Engineer: The target is a DUF4367 domain-containing protein from Clostridium: MNVSKSNEKSESNDNLDNSFGLEHSGFFIQECKIIEEVEDIINLKIDTVKVLPRGFNISNISVISNEIIQIEYSNGEDNITFRAGKDIDNISGDYNIYKIKNDVKVNGIDVDLEGNNEKVFNLAGWKKESISYSISATNGIDEDEMLNMIKSIV

The starting nanobody, numbered sequentially along the chain, is: QVQLVESGGGLVQAGGSLRLSCAVSGRTISSLGMGWFRQAPGKEREFVAGINSAGDITYVADSAKGRFTISRDNAKNSVYLQMDSLKPEDTALYYCAADSELYNGISLRAEDYDYWGQGTQVTVSS

Predicted starting complex, target first:
Amino acid sequence: MNVSKSNEKSESNDNLDNSFGLEHSGFFIQECKIIEEVEDIINLKIDTVKVLPRGFNISNISVISNEIIQIEYSNGEDNITFRAGKDIDNISGDYNIYKIKNDVKVNGIDVDLEGNNEKVFNLAGWKKESISYSISATNGIDEDEMLNMIKSIV
Amino acid sequence: QVQLVESGGGLVQAGGSLRLSCAVSGRTISSLGMGWFRQAPGKEREFVAGINSAGDITYVADSAKGRFTISRDNAKNSVYLQMDSLKPEDTALYYCAADSELYNGISLRAEDYDYWGQGTQVTVSS
Repeated sequence: MNVSKSNEKSESNDNLDNSFGLEHSGFFIQECKIIEEVEDIINLKIDTVKVLPRGFNISNISVISNEIIQIEYSNGEDNITFRAGKDIDNISGDYNIYKIKNDVKVNGIDVDLEGNNEKVFNLAGWKKESISYSISATNGIDEDEMLNMIKSIV
Repeated sequence: QVQLVESGGGLVQAGGSLRLSCAVSGRTISSLGMGWFRQAPGKEREFVAGINSAGDITYVADSAKGRFTISRDNAKNSVYLQMDSLKPEDTALYYCAADSELYNGISLRAEDYDYWGQGTQVTVSS
């Protein structure tokens, strides 16, 4: 494995040598190759998002602190992050305050949408059967595309 | 150049079945996301079903879920829409469409599809 050399002999915490205070967040991330691996780790079955904005591919699959499934999607310029986990408060980890908060219903599920522009949202969150879900994007996603992604999951 | 030719449309009684075919030439369907759209008179074109370029993900619109199935045959370079339990509201001109962007998902937006067939009419009588 070709890990960056950096200041540690071990790969157990390379850039984490710079984590003198940053690891106080309590997060550690385990990358996986396929969704089945993350499902096994947290004992939670998820469906893949079937509808994506054009050109977005899975760029990373991981488990955060053995409890949150994270799937990242990218088109080379923008990123979309999907998370799922059992009974997780603020599962997205997004503490930004957004100007616009809409509550909508998608296939019978209540979904919270948040963003700073009408019809463009940075965050969607919902719960189903004690599982918390989020979709987030720093640059925002058009409302129709966000709703279509959520529909393809629920 | 890529060309899509639909066939299999026709007149059918409610509760019946039809199978639409879309023959693709000029490019292998394993390099295309494929979709079926439909347009009824006076309505906007709407997504019906799609299959991604890898062929491992399919999605069917809620109005057709459980009744329609999309599939493909790489050897025949063709995509199919099996339509079961047809209803009068399924009456429409059905289009095959191709998205040349390679990615993991399916787009529901007609403007994301680069190539279109001429359409085949499906008419469901009561």

Analyst: All structures and effects on binding here are model predictions, with no experiment behind them.

Engineer: What does p.Ile57Trp do in the binder's CDR2?

Analyst: The mutant scores far below the starting design, which remains the baseline. Ile57 rests against the target's Lys50, whereas tryptophan yields no reliable binding pose. Its large ring may not fit there.

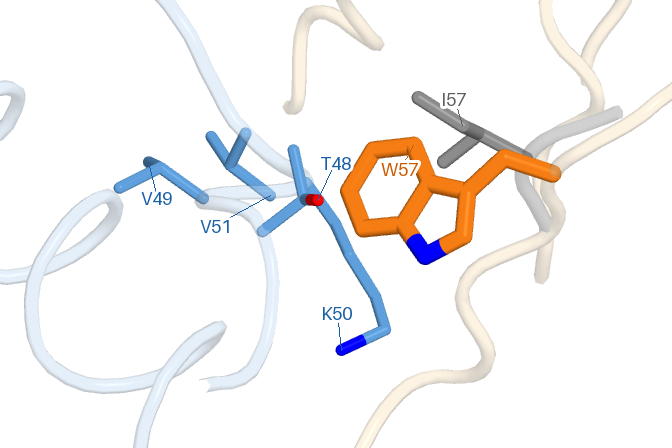
Close-up of p.Ile57Trp overlaid on the earlier pose near target Lys50, with the old side chain gray, the new one orange and target residues blue. Each close-up shows one of several predicted models, with close polar atoms joined by dashes; the discussion ignores those that don't recur across predictions.

Engineer: And p.Tyr103Asp, in CDR3?

Analyst: Computed binding goes down sharply. Tyr103 lies against target Leu52, Arg54, Gly55 and Phe56. Aspartate keeps only Gly55, adding a hydrogen bond to its backbone. A negative charge may be costly beside this stretch of backbone and hydrophobic side chains.

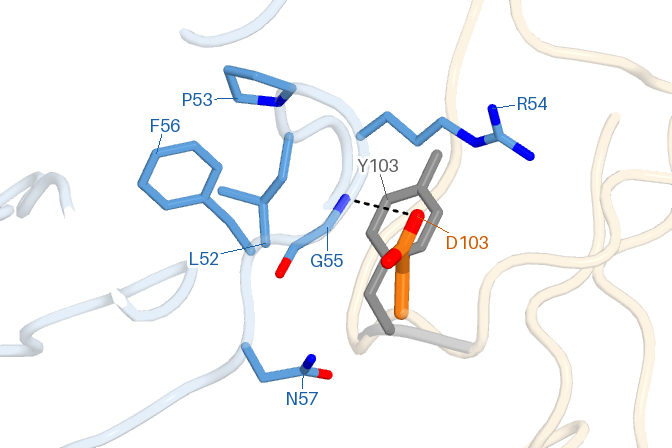
Close-up of p.Tyr103Asp with target Leu52 through Asn57.

Engineer: What about p.Asn104Arg with p.Arg109Lys, both in CDR3?

Analyst: The calculation strongly disfavors the pair. Arg104 keeps a backbone hydrogen bond to target Asn57, but loses asparagine's packing there and its bond to the Ile58 backbone. Binder Tyr103 also leaves target Leu52. Lys109 preserves the salt bridge to target Glu145, so position 104 is the likelier cause, though it isn't isolated.

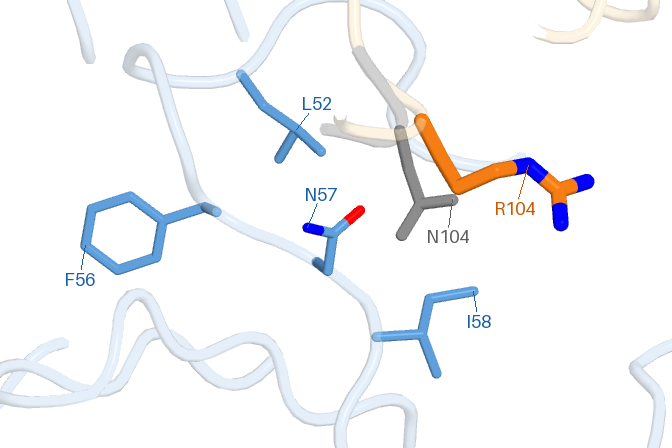
Close-up of p.Asn104Arg with target Leu52, Phe56, Asn57 and Ile58.

Engineer: How does p.Thr58Lys with p.Tyr59Arg fare in CDR2?

Analyst: Predicted affinity is much lower. Thr58 only grazes target Lys50, while Tyr59 packs against Val51 and Ser152. The mutant has no dependable pose. Two new positive charges near the target's Lys50 and Lys151 could be repelled, or the missing ring could be the problem.

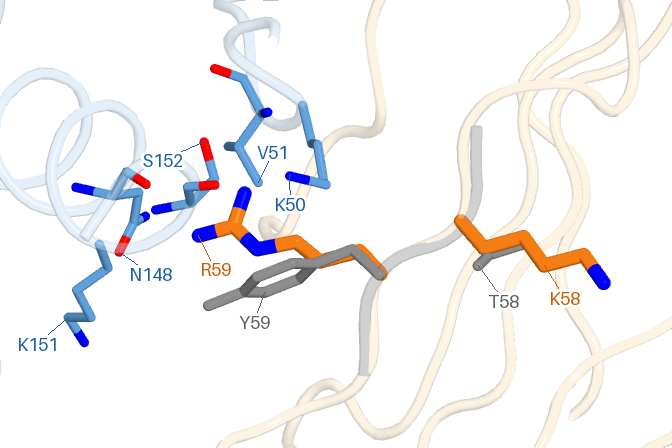
Close-up of p.Thr58Lys and p.Tyr59Arg overlaid on the earlier pose near target Lys50, Val51, Lys151 and Ser152.

Engineer: And p.Tyr59Thr alone?

Analyst: It is predicted to be very harmful, and again the model cannot place the binder confidently. Threonine is probably too short and polar to replace the ring against target Val51 and Ser152.

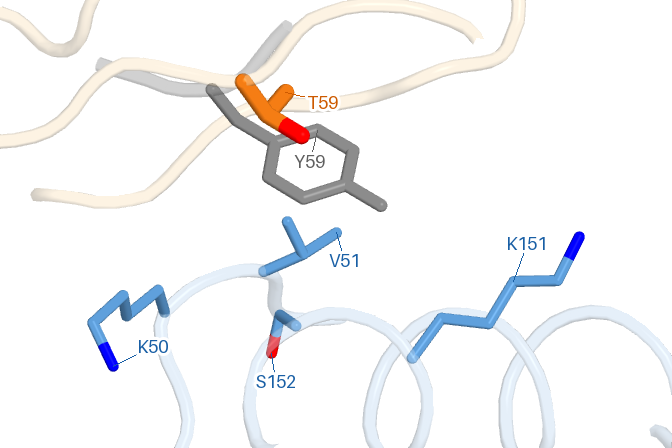
Close-up of p.Tyr59Thr with target Lys50, Val51, Lys151 and Ser152.

Engineer: What happens with p.Leu108Val in CDR3?

Analyst: Computed binding goes up, and Val108 joins the baseline. Both side chains pack against target Val51 and the helix residue Asn148. Valine may fit more comfortably, but the contacts don't explain the gain.

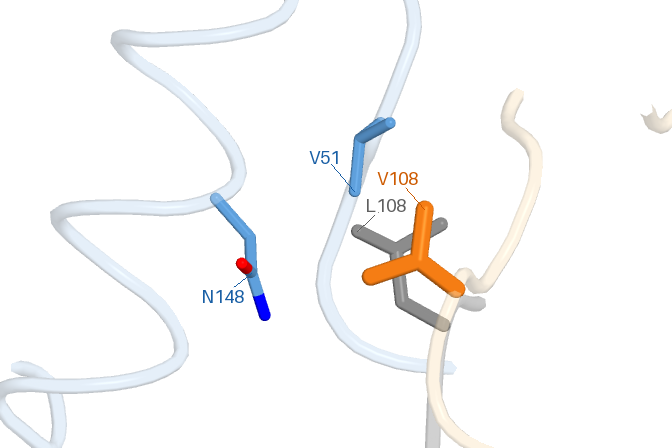
Close-up of p.Leu108Val with target Val51 and Asn148.

Engineer: How about p.Tyr103Leu with p.Asn104His?

Analyst: This mutant scores below the baseline. Leu103 trades tyrosine's packing for a backbone hydrogen bond to target Asn57. His104 adds packing on target Ile58 but loses a backbone-to-backbone bond with Phe56. Farther off, binder Asp62 loses its bond to target Asn107, and binder Glu101 leaves Gly55. Either mutation could be responsible.

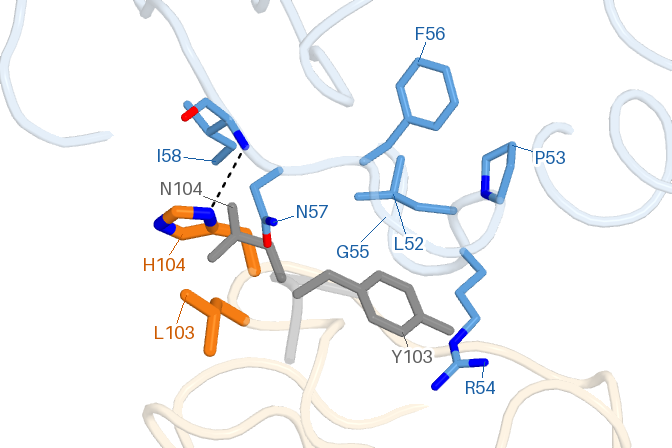
Close-up of p.Tyr103Leu and p.Asn104His with target Leu52 through Ile58.

Engineer: And p.Ser100Thr with p.Asn104Val, also in CDR3?

Analyst: Predicted affinity is higher, so both are carried forward. Like serine, Thr100 just brushes target Arg54. Val104 gives up hydrogen bonds to target Phe56 and Ile58, keeps its backbone bond to Asn57, and packs against Asn57, Ile58 and Tyr73. A compact hydrophobic group plausibly suits these strand residues, though the credit can't be divided.

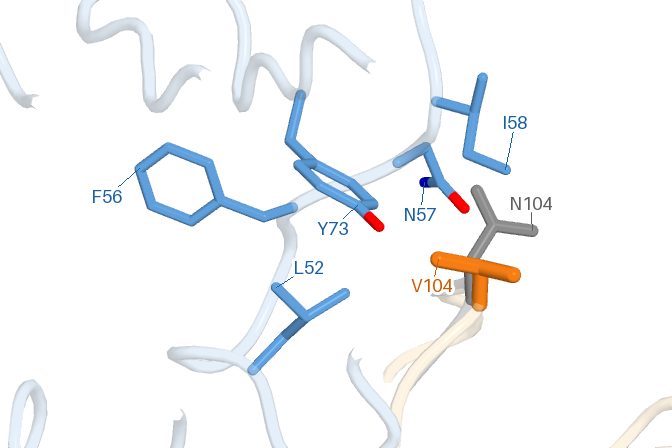
Close-up of p.Asn104Val with target Phe56, Asn57, Ile58 and Tyr73.

Engineer: What does p.Asp112Tyr do, later in that loop?

Analyst: It is disfavored by the calculation. Asp112 packs against target Arg54 and bonds to it through its own backbone. Tyrosine keeps the packing and gains a hydrogen bond to target Glu145, but the backbone bond goes, and binder Tyr103 loses target Leu52 and Phe56. The ring may unsettle the loop, and it removes a negative charge beside the arginine.

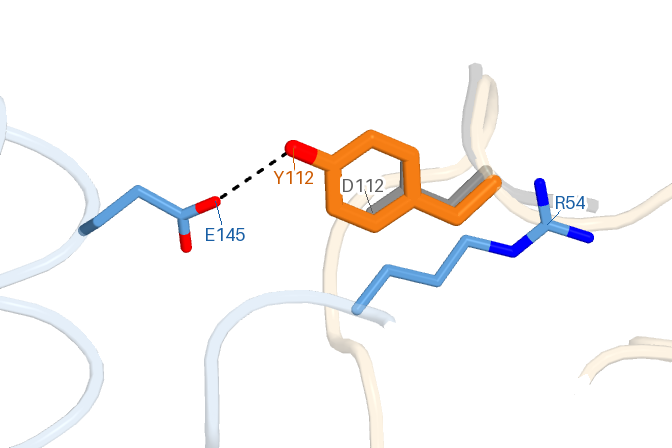
Close-up of p.Asp112Tyr with target Arg54 and Glu145.

Engineer: What about p.Tyr59Leu with p.Ile106Leu?

Analyst: Computed binding drops steeply, with no trustworthy pose. In the baseline, Tyr59 covers target Lys50, Val51 and Ser152, while Ile106 in CDR3 pairs its backbone with those of Lys50 and Leu52. Leucine can make such bonds too, but lacks the beta branching that encourages an extended backbone. That or the lost ring might matter.

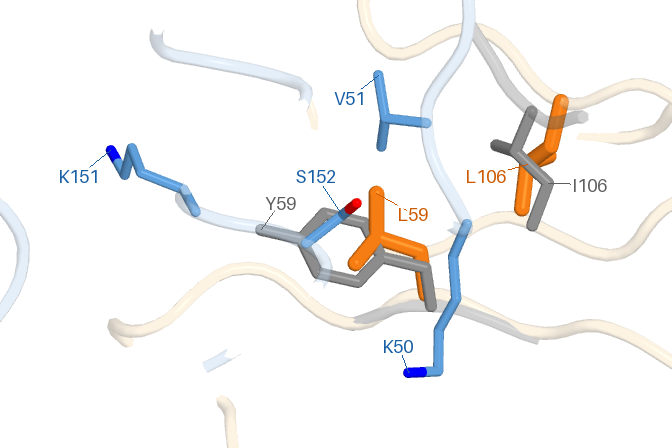
Close-up of p.Tyr59Leu and p.Ile106Leu overlaid on the earlier pose near target Lys50, Val51 and Ser152.

Engineer: And p.Tyr103Ser?

Analyst: The mutant scores above the baseline and replaces it. Serine exchanges the ring's packing for a hydrogen bond to the target's Gly55 backbone. Binder Leu102 gains a backbone bond to target Asn57, and binder Ile106 now packs on Lys50. Aspartate also bonded to Gly55, in an earlier background, so the benefit may come from a small, uncharged residue letting the loop settle.

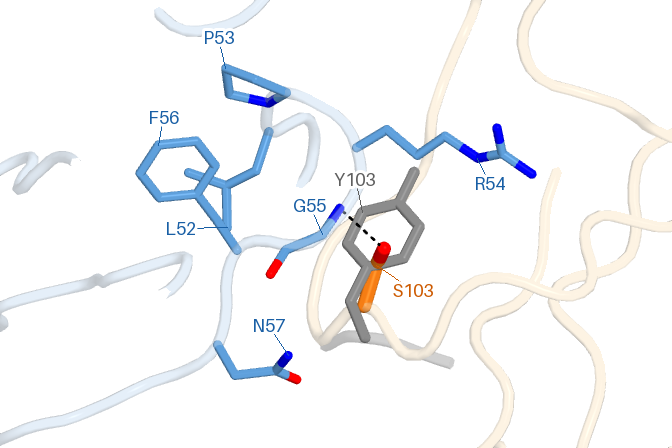
Close-up of p.Tyr103Ser with target Leu52 through Asn57.

Engineer: How does p.Ile57Asp with p.Val104Phe compare?

Analyst: Together they are predicted to be very harmful. Asp57 hardly reaches target Lys50, despite the opposite charge. Phe104 keeps its contacts with target Asn57 and Ile58, but loses Tyr73 and the backbone bond to Phe56 that valine makes in this baseline. The pose shifts, with binder Tyr59 and Ile106 leaving Lys50 and Glu101 leaving Gly55. Lost hydrophobic contact at 57 and excess bulk at 104 are both plausible causes.

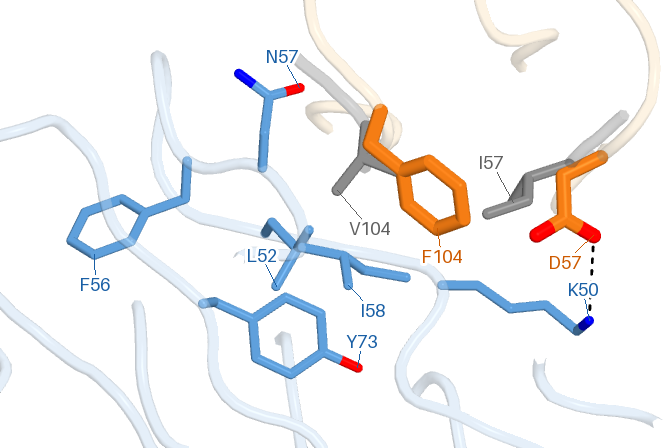
Close-up of p.Ile57Asp and p.Val104Phe with target Lys50, Phe56, Asn57, Ile58 and Tyr73.

Engineer: What does p.Tyr59Val do?

Analyst: Predicted affinity is lower. Valine still meets target Lys50 and Val51 but misses Ser152, and binder Ile106 loses its packing on Lys50. Tyrosine's reach from the target's loop to its helix seems to matter.

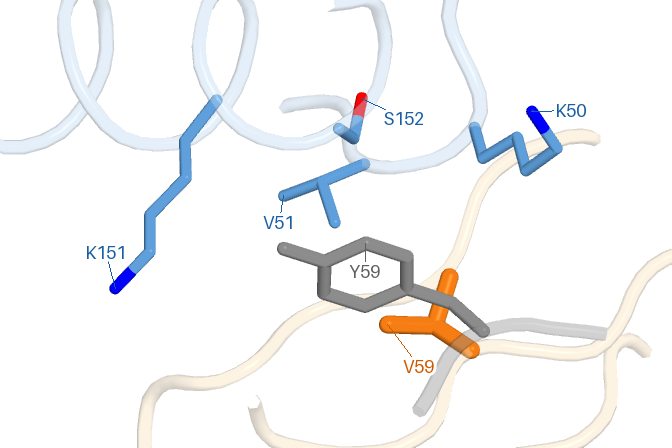
Close-up of p.Tyr59Val with target Lys50, Val51 and Ser152.

Engineer: And p.Ser103Gly?

Analyst: It is predicted to be harmless, scoring about level, and the baseline keeps serine. Glycine loses the hydrogen bond and only skims target Gly55, Phe56 and Asn57, while binder Glu101 gains a salt bridge to Arg54. Serine's bond therefore looks dispensable, or the new bridge offsets its loss.

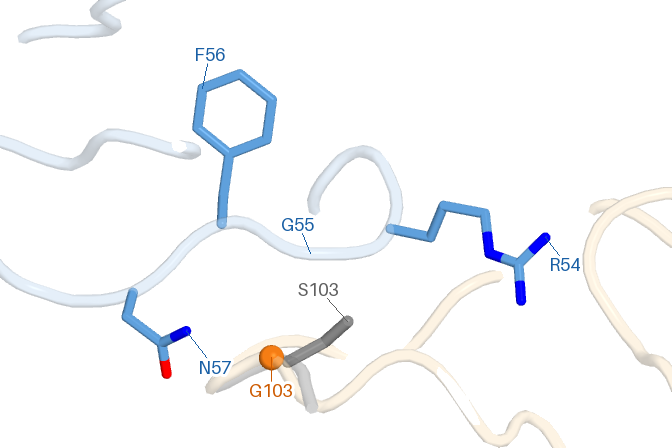
Close-up of p.Ser103Gly with target Arg54, Gly55, Phe56 and Asn57.

Engineer: What about p.Thr58His with p.Tyr59Ser?

Analyst: This pair scores far below the baseline and leaves the pose uncertain. Thr58 has little contact to lose, whereas serine probably cannot span target Lys50, Val51 and Ser152 as tyrosine does. That fits the other replacements at 59, although histidine may contribute.

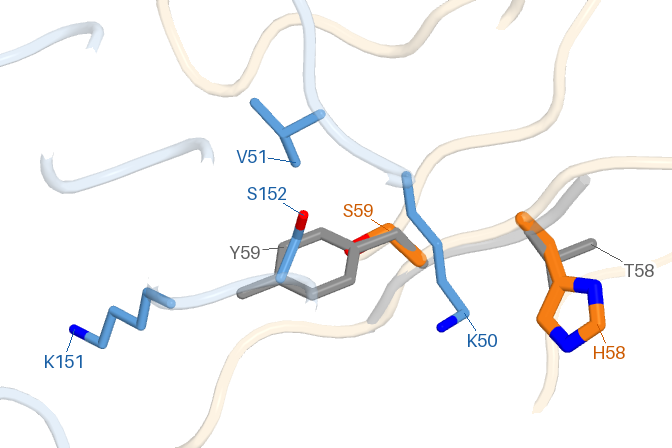
Close-up of p.Thr58His and p.Tyr59Ser overlaid on the earlier pose near target Lys50, Val51 and Ser152.

Engineer: Which design comes out best?

Analyst: The one carrying p.Ser100Thr, p.Tyr103Ser, p.Asn104Val and p.Leu108Val. It scores far above the start, with a confidently predicted interface: QVQLVESGGGLVQAGGSLRLSCAVSGRTISSLGMGWFRQAPGKEREFVAGINSAGDITYVADSAKGRFTISRDNAKNSVYLQMDSLKPEDTALYYCAADTELSVGISVRAEDYDYWGQGTQVTVSS

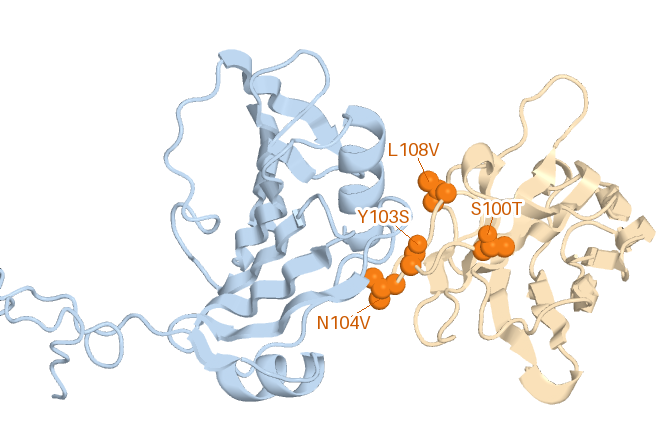
The whole final complex, with the target pale blue, the binder pale orange and side chains that differ from the start as orange spheres.

Engineer: So what does this target want from a binder?

Analyst: The predictions favor a CDR3 that lies close along target Lys50 to Ile58, with backbone hydrogen bonds from binder Leu102, Val104 and Ile106. They favor a small, uncharged residue at 103 and compact hydrophobic ones at 104 and 108, although Val104 is only seen together with Thr100. Acidic binder residues surround target Arg54: Asp99 and Asp114 form salt bridges, and Glu101 and Asp112 pack against it. In CDR2, the calculation prefers Ile57 against target Lys50, and Tyr59 reaching across Val51 to Ser152.

It disfavors every tested replacement of Tyr59, along with tryptophan at 57, aspartate at 103 and tyrosine at 112. Aspartate at 57, leucine at 106 and large residues at 104 also look risky, though that evidence comes only from paired mutations.